# A minibinder for an HxlR-type helix-turn-helix protein

The binder covers a largely helical surface of an HTH hxlR-type domain-containing protein from the Terrabacteria group, where aliphatic and aromatic side chains lie among charged ones. All structures here are computed rather than measured, so every effect on binding is a prediction.

Target sequence: MVTVGGAQTVNLYQLADGPVRFNELLRRIEIAQGTLSKQLKYLEQEGIIRRNVQTEGALKVEYELTPIGKKFKKVLTAIEEWGEEYIAYLNGKKE

Starting binder, a 71-residue chain with two helices: SKIKELAKALFLLMIAEMLKPVKKFVKKIQKVKEKGSISDDDKKEIRKMIFKIIIKHNKEKKKFKAKLAKQ

Predicted structure:
């Protein structure tokens, strides 16, 4: 299951001129580079993402969600759905 | 594309922000289960944790949408 998660990211990099680090792509957003690196380390330490390093040719570092990381997306979806129902309940008063 | 990579990176940042409060909530539920009972103080704390998670999630979704719209 987990090996397929990286495919969504890797296909985009195949259009680039050689290896691209995930952190280099994110430099273009308005976020501190140290903040991104710290968050990626945190997620890796917690088992939410894995860091894949390929050394054939140029060094390539990629990040992908683990199976438990993918399940966390379901947790966030459940929180959102419950919150929407609760807000509707408060506004409706009939419940 | 560059937008897809940005969206993935922003999503990972949102997960990182949400993991801490969700972990605290799970640990609290585990402690209550080990105790075998739930006090009024436990109920109040759990309710506060749930609302904190909902509020933070909404804040992170707004950040995500705003950063994507700039691309």
């Amino acid at each position: 299951m987990v090996t397929v998660g990286g495919a969504q990211t890797v296909n985009l990099y195949q259009l680039a001129d050689g290896p691209v680090r995930f952190n280099e792509l994110l430099r273009r957003i308005e976020i501190a580079q140290g903040t991104l690196s710290k968050q990626l380390k945190y997620l890796e330490q917690e088992g939410i993402i894995r860091r894949n390093v390929q050394t054939e040719g140029a060094l390539k570092v990629e990040y992908e969600l683990t199976p438990i990381g993918k399940k966390f997306k379901k947790v966030l979806t459940a929180i959102e759905e419950w919150g929407e129902e609760y807000i509707a309940y408060l506004n409706g008063k009939k419940e | 594309s560059k937008i897809k990579e940005l969206a993935k990176a922003l999503f990972l940042l949102m997960i990182a922000e949400m993991l801490k409060p969700v972990k605290k909530f799970v640990k609290k539920i585990q402690k209550v289960k080990e105790k075998g009972s739930i006090s009024d103080d436990d109920k109040k704390e759990i309710r506060k944790m749930i609302f904190k998670i909902i509020i933070k999630h909404n804040k992170e979704k707004k950040k995500f949408k705003a950063k994507l719209a700039k691309q």

At the outset, binder Ile15, Met18, Leu19 and Val22 in the first helix gather around target Phe72, while the second helix lies against target Leu76, Ile79, Trp82 and Tyr86. Each variant makes substitutions in the current lead, the best binder so far, and is compared with it.

1. The Glu5→Leu variant should bind the target about as well as the current lead, here the starting design. The glutamate has no steady partner, whereas leucine rests against target Val20, Glu24, Leu25 and Arg28. This partly polar patch seems to offer little reward for a nonpolar side chain, and Glu5 stays.

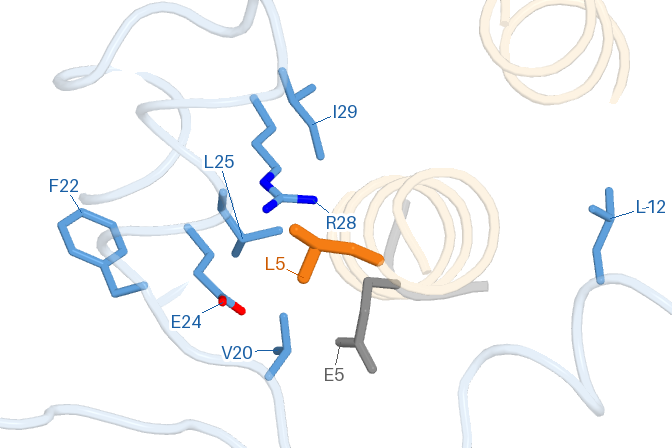
Glu5→Leu near target Val20, Glu24, Leu25 and Arg28, with the old side chain gray, the new one orange and target residues blue. These views use one predicted model apiece and draw its polar contacts as dashes; a bond that most other predictions lack is treated as absent in the text.

2. In silico, Ile54→Val should leave affinity about the same. Isoleucine in the second helix contacts target Trp82; valine keeps that contact and adds target Gly83 and Ile87. Either branched hydrophobic residue apparently fits, and the lead retains isoleucine.

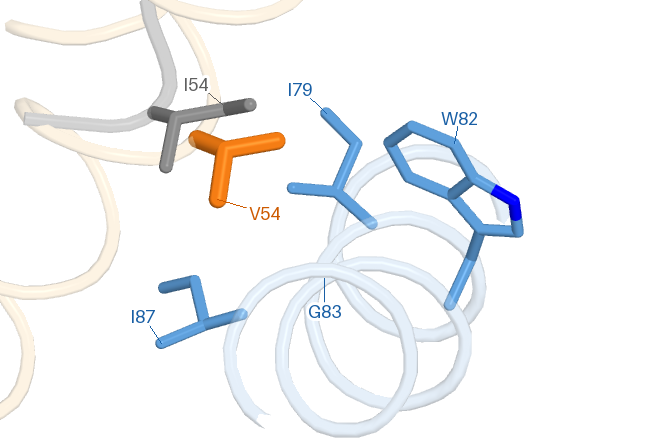
Ile54→Val beside target Trp82, Gly83 and Ile87.

3. Per the model, Ala9→Val/Leu12→Ile probably leaves recognition of the target intact. Valine reaches target Leu25, where alanine had no lasting contact. Isoleucine, like the leucine before it, only grazes target Leu40, Leu43 and Ile49, suggesting a similarly loose fit. Neither substitution is kept.

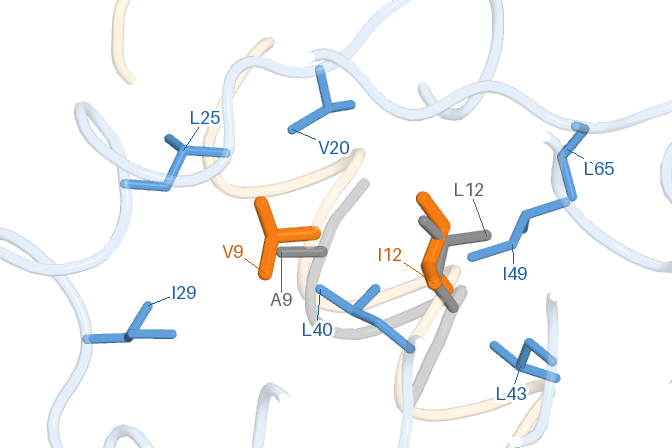
Ala9→Val/Leu12→Ile among target Leu25, Leu40, Leu43 and Ile49.

4. Once Lys4→Tyr/Leu12→Val/His57→Met is in the sequence, predicted affinity is lower. In the lead, Lys4 has no regular partner, Leu12 makes only marginal contacts and His57 lies against target Leu76. The variant cannot be placed reliably on the target, so the cause is unresolved, and it is dropped.

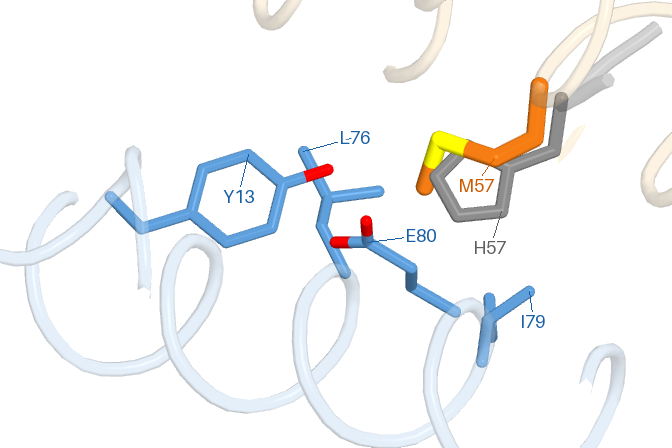
His57→Met near target Tyr13, Leu76, Ile79 and Glu80.

5. For Phe11→Leu/Leu13→Phe, computed affinity is higher. Leu11 keeps the phenylalanine's contact with target Lys73 and adds target Tyr13 and Ala16, while position 13 trades target Gln39 for Ile29. Flexible leucine may nestle better than a rigid ring, and Phe13 finds a nonpolar partner, though their contributions cannot be separated. Both enter the lead.

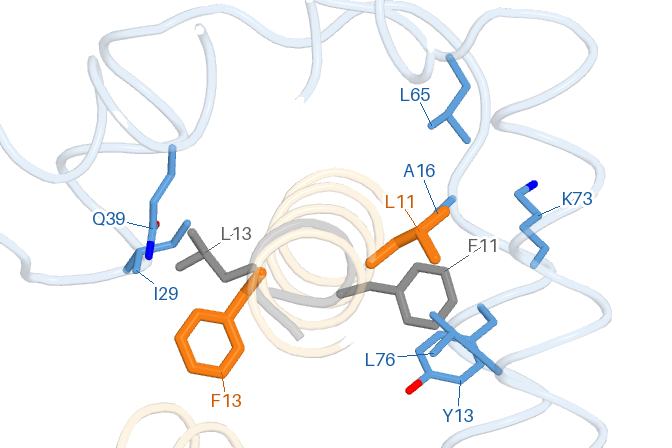
Phe11→Leu/Leu13→Phe with target Tyr13, Ala16, Ile29, Gln39 and Lys73.

6. The model suggests that Leu19→Lys/Lys67→His leaves affinity far lower than before. Leu19 sits among target Tyr42, Glu46, Ile48 and Phe72, and Lys67 hydrogen-bonds to the backbone of target Ile29. No dependable binding arrangement emerges for the variant. Putting a charge in a mostly hydrophobic site is a plausible cause, but losing the hydrogen bond could also matter. The lead stands.

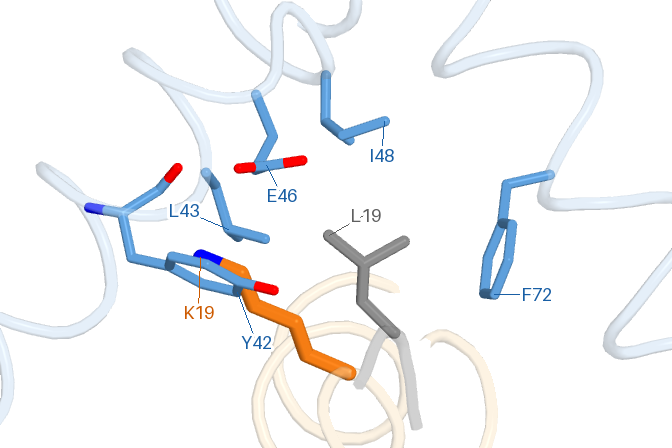
Leu19→Lys, laid onto the earlier design's pose, among target Tyr42, Glu46, Ile48 and Phe72.

7. The Leu6→Val/Ala7→Met/Leu12→Thr variant is expected to bind far less tightly than the current lead. Beforehand, Leu6 brushes target Arg28, Ala7 fits against target Leu12, Leu15 and Ala16, and binder Leu12 meets target Leu25. The variant's position is uncertain. Methionine may crowd the alanine's space, or threonine may be too polar for its surroundings. All three are discarded.

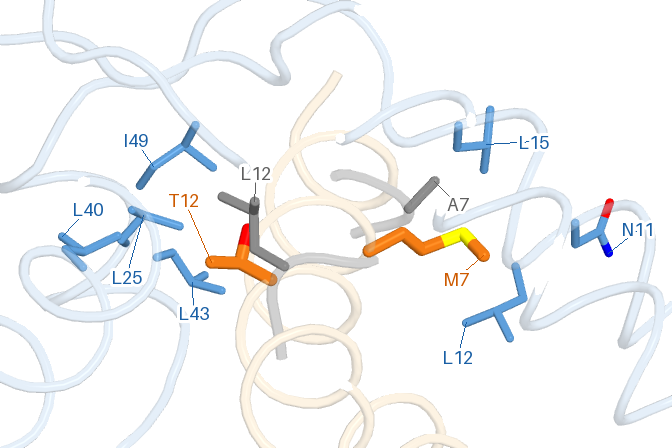
Ala7→Met/Leu12→Thr near target Leu12, Leu15, Leu25 and Leu43.

8. In silico, Pro21→Leu should lower affinity. Neither residue holds a contact with the target, so direct interactions do not explain the result. Elsewhere, binder Ile3 leaves target Leu12 and binder Ala9 gains target Leu25 and Ile29, hinting that proline influences how the first helix sits. Pro21 stays.

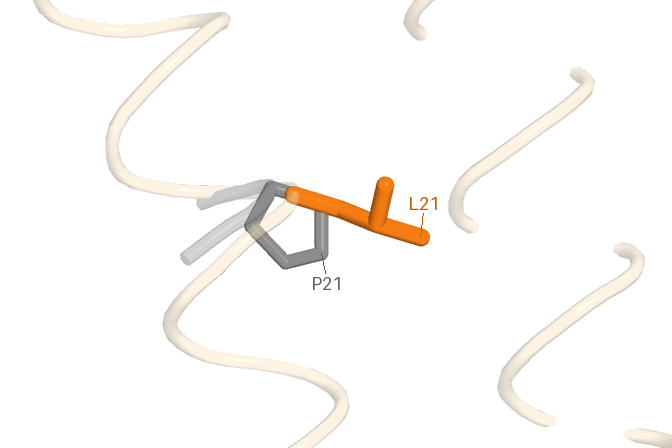
Pro21→Leu, with no target residue close enough to be drawn.

9. Per the model, Ile3→Val/Leu11→Glu/Gln71→Phe probably impairs recognition. In the lead, Ile3 contacts target Leu12, Leu11 contacts target Tyr13, Ala16 and Lys73, and Gln71 skims target Arg27 and Arg28. The variant has no trustworthy placement and is set aside. Despite the nearby lysine, glutamate may be costly to bury at position 11, although it is not tested alone.

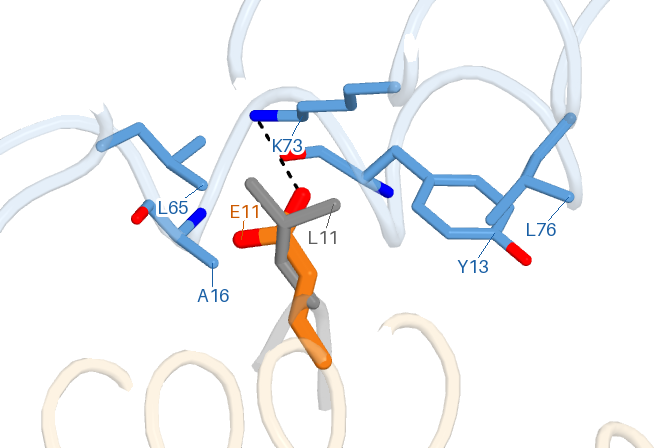
Leu11→Glu beside target Tyr13, Ala16 and Lys73.

10. With Met14→Tyr/Glu17→Asn/Val22→Met in place, predicted affinity is much lower. Met14 lies on target Tyr13, Glu17 hydrogen-bonds to target Gln39, and Val22 meets target Phe72 and Val75. The variant finds no convincing fit. Two bulkier side chains might crowd the interface, and the shorter asparagine might miss its partner. None is adopted.

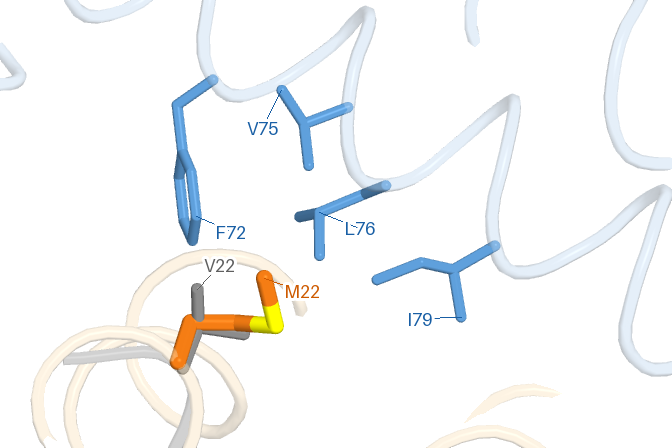
Val22→Met near target Phe72, Val75, Leu76 and Ile79.

11. Lys65→Glu has higher computed affinity than the current lead. The lysine has no settled contact, while glutamate lies along target Val10, Asn11 and Leu12 and hydrogen-bonds to the backbone of the last. A carboxylate can accept a bond from a backbone NH, as lysine cannot, which may explain the gain. This lone substitution is carried forward.

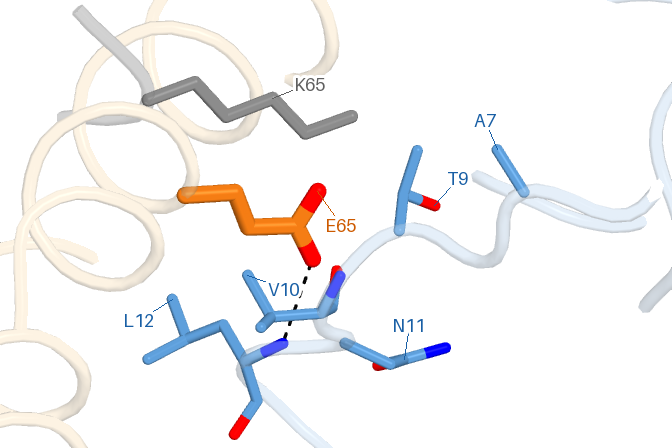
Lys65→Glu beside target Val10, Asn11 and Leu12.

12. The model suggests that Lys8→Thr/Leu12→Ile leaves affinity higher than before. Threonine keeps the lysine's contacts with target Ala16 and Val20, but the backbone hydrogen bond moves from target Pro19 to Asp17. Binder position 12 exchanges target Leu43 for the hydrophobic group Phe22, Ile49 and Leu65. Ile12 brought no predicted gain in variant 3, so the benefit may depend on Thr8 or on substitutions adopted since. Both join the lead.

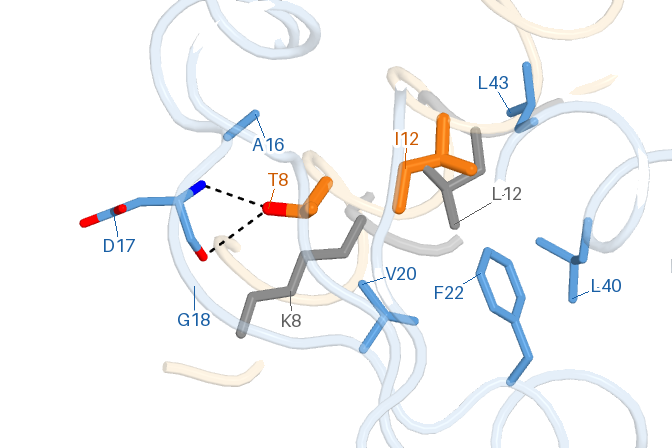
Lys8→Thr/Leu12→Ile with target Ala16, Asp17, Val20, Phe22 and Leu43.

13. The Ile3→Leu/Lys33→Ala/Phe51→Val variant should bind more tightly than the current lead. Leu3 settles against target Leu15, which isoleucine only grazed, and position 33 has no steady contact either way. Position 51 moves from target Tyr86 and Leu90 to Ile87, while binder Ile50 picks up target Tyr86. Closer packing of both helices may be responsible, but no single substitution can be credited. All three are kept.

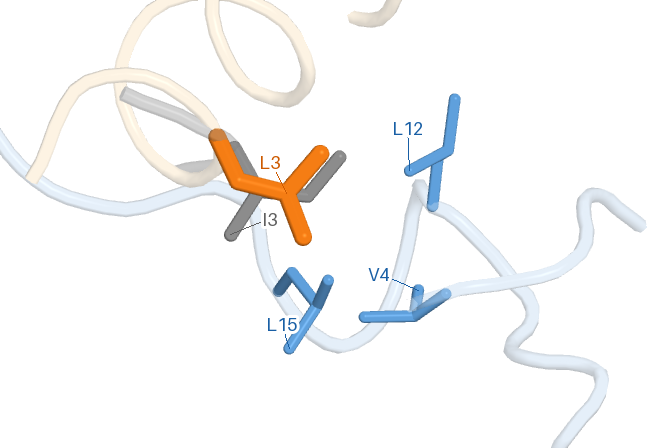
Ile3→Leu near target Val4, Leu12 and Leu15.

14. In silico, Leu11→Phe/Ala16→Leu/Leu19→Gly should sharply lower affinity. Leu11 contacts target Tyr13, Ala16, Leu65 and Lys73; binder Ala16 fits against target Gln39 and Leu43; and Leu19 meets target Tyr42, Glu46 and Phe72. The variant cannot be positioned with confidence. It plausibly overfills two sites and empties a third, with glycine also weakening the helix. The lead is unchanged.

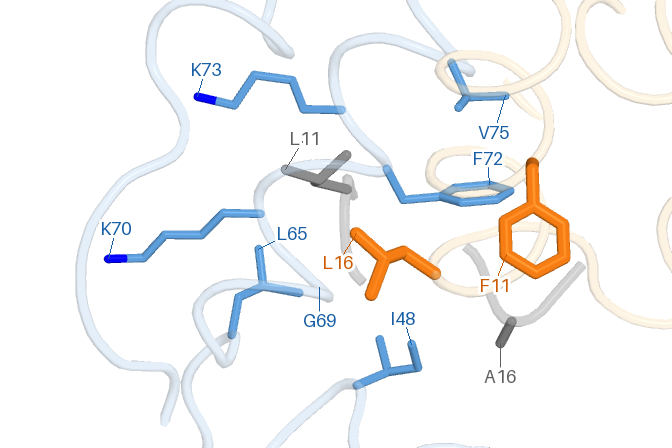
Leu11→Phe/Ala16→Leu, laid onto the earlier design's pose, near target Leu65, Phe72 and Lys73.

15. Per the model, Glu17→Lys/Lys20→Pro/His57→Val probably impairs recognition severely. Position 17 loses its hydrogen bond to target Gln39. Proline still touches target Tyr42, as lysine did, but may distort the helix. Val57 retains target Ile79 and Glu80 while giving up histidine's packing and hydrogen bond with target Tyr13. Any of these could contribute, and none is kept.

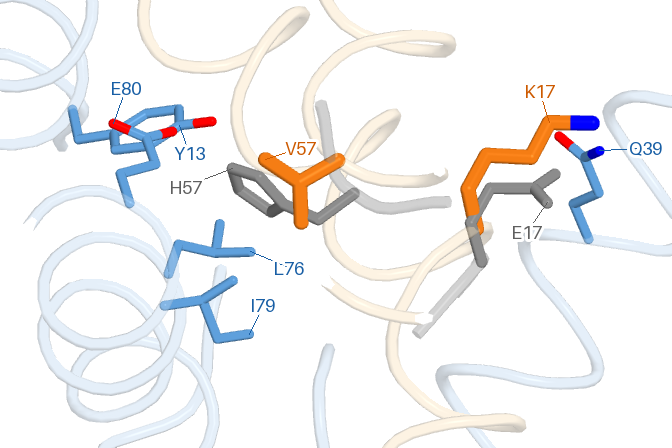
Glu17→Lys/His57→Val with target Tyr13, Gln39, Ile79 and Glu80.

16. Once Met18→Ile/His57→Val/Asn58→Ala is introduced, predicted affinity is far lower. Position 18 shifts from target Leu76 to Phe72, and position 58 loses a faint contact with target Glu84. Val57 again forfeits the bond to target Tyr13. That recurring loss suggests histidine's polar ring matters, though the substitution never appears alone. The lead is retained.

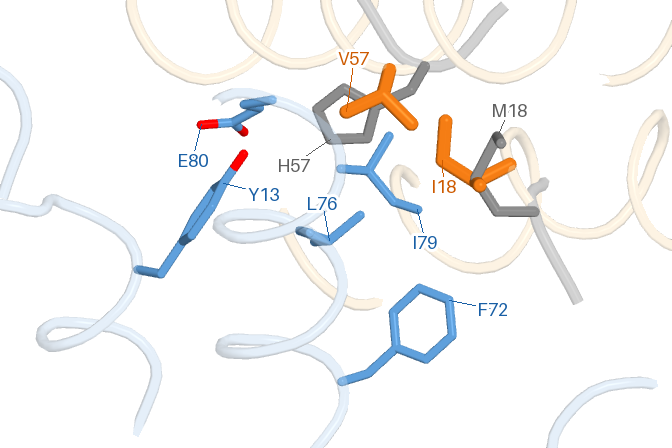
Met18→Ile/His57→Val among target Tyr13, Phe72, Leu76, Ile79 and Glu80.

The best design overall is variant 13, which includes the substitutions from variants 5, 11 and 12. It is predicted to bind far better than the start, with a confidently modeled interface.

Final binder: SKLKELATALLIFMIAEMLKPVKKFVKKIQKVAEKGSISDDDKKEIRKMIVKIIIKHNKEKKKFEAKLAKQ

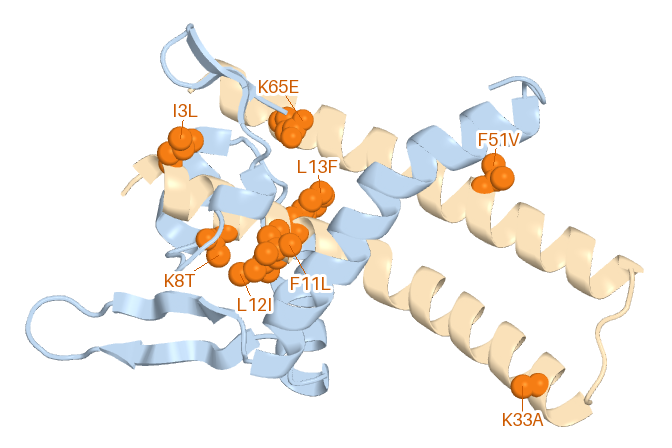
The final complex, with the target pale blue, the binder pale orange and side chains that differ from the start as orange spheres.

The predictions favor a first helix with well-sized hydrophobic side chains: Leu3 against target Leu15, Leu11 by target Tyr13 and Lys73, Ile12 against target Phe22, Ile49 and Leu65, and Ile15, Leu19 and Val22 around target Phe72. Binder positions 7 and 16 appear best left small. On the second helix, branched aliphatic residues at 50, 51, 53 and 54 cover target Ile79, Trp82, Tyr86 and Ile87.

The favored polar contacts join binder Thr8 to the backbone of target Asp17, binder Glu17 to target Gln39, and binder His57 to target Tyr13. Binder Lys23 and Lys61 form salt bridges with target Glu46 and Glu80. Glutamate is preferred over lysine at binder position 65, although its backbone partner shifts to target Met1 in the final model.

The models discourage replacing binder Pro21 with leucine. Less certainly, because these substitutions come in groups, they also discourage charge at 11 or 19, glycine at 19, proline at 20, extra bulk at 7, 14, 16 or 22, and losing the hydrogen bonds at 17 and 57.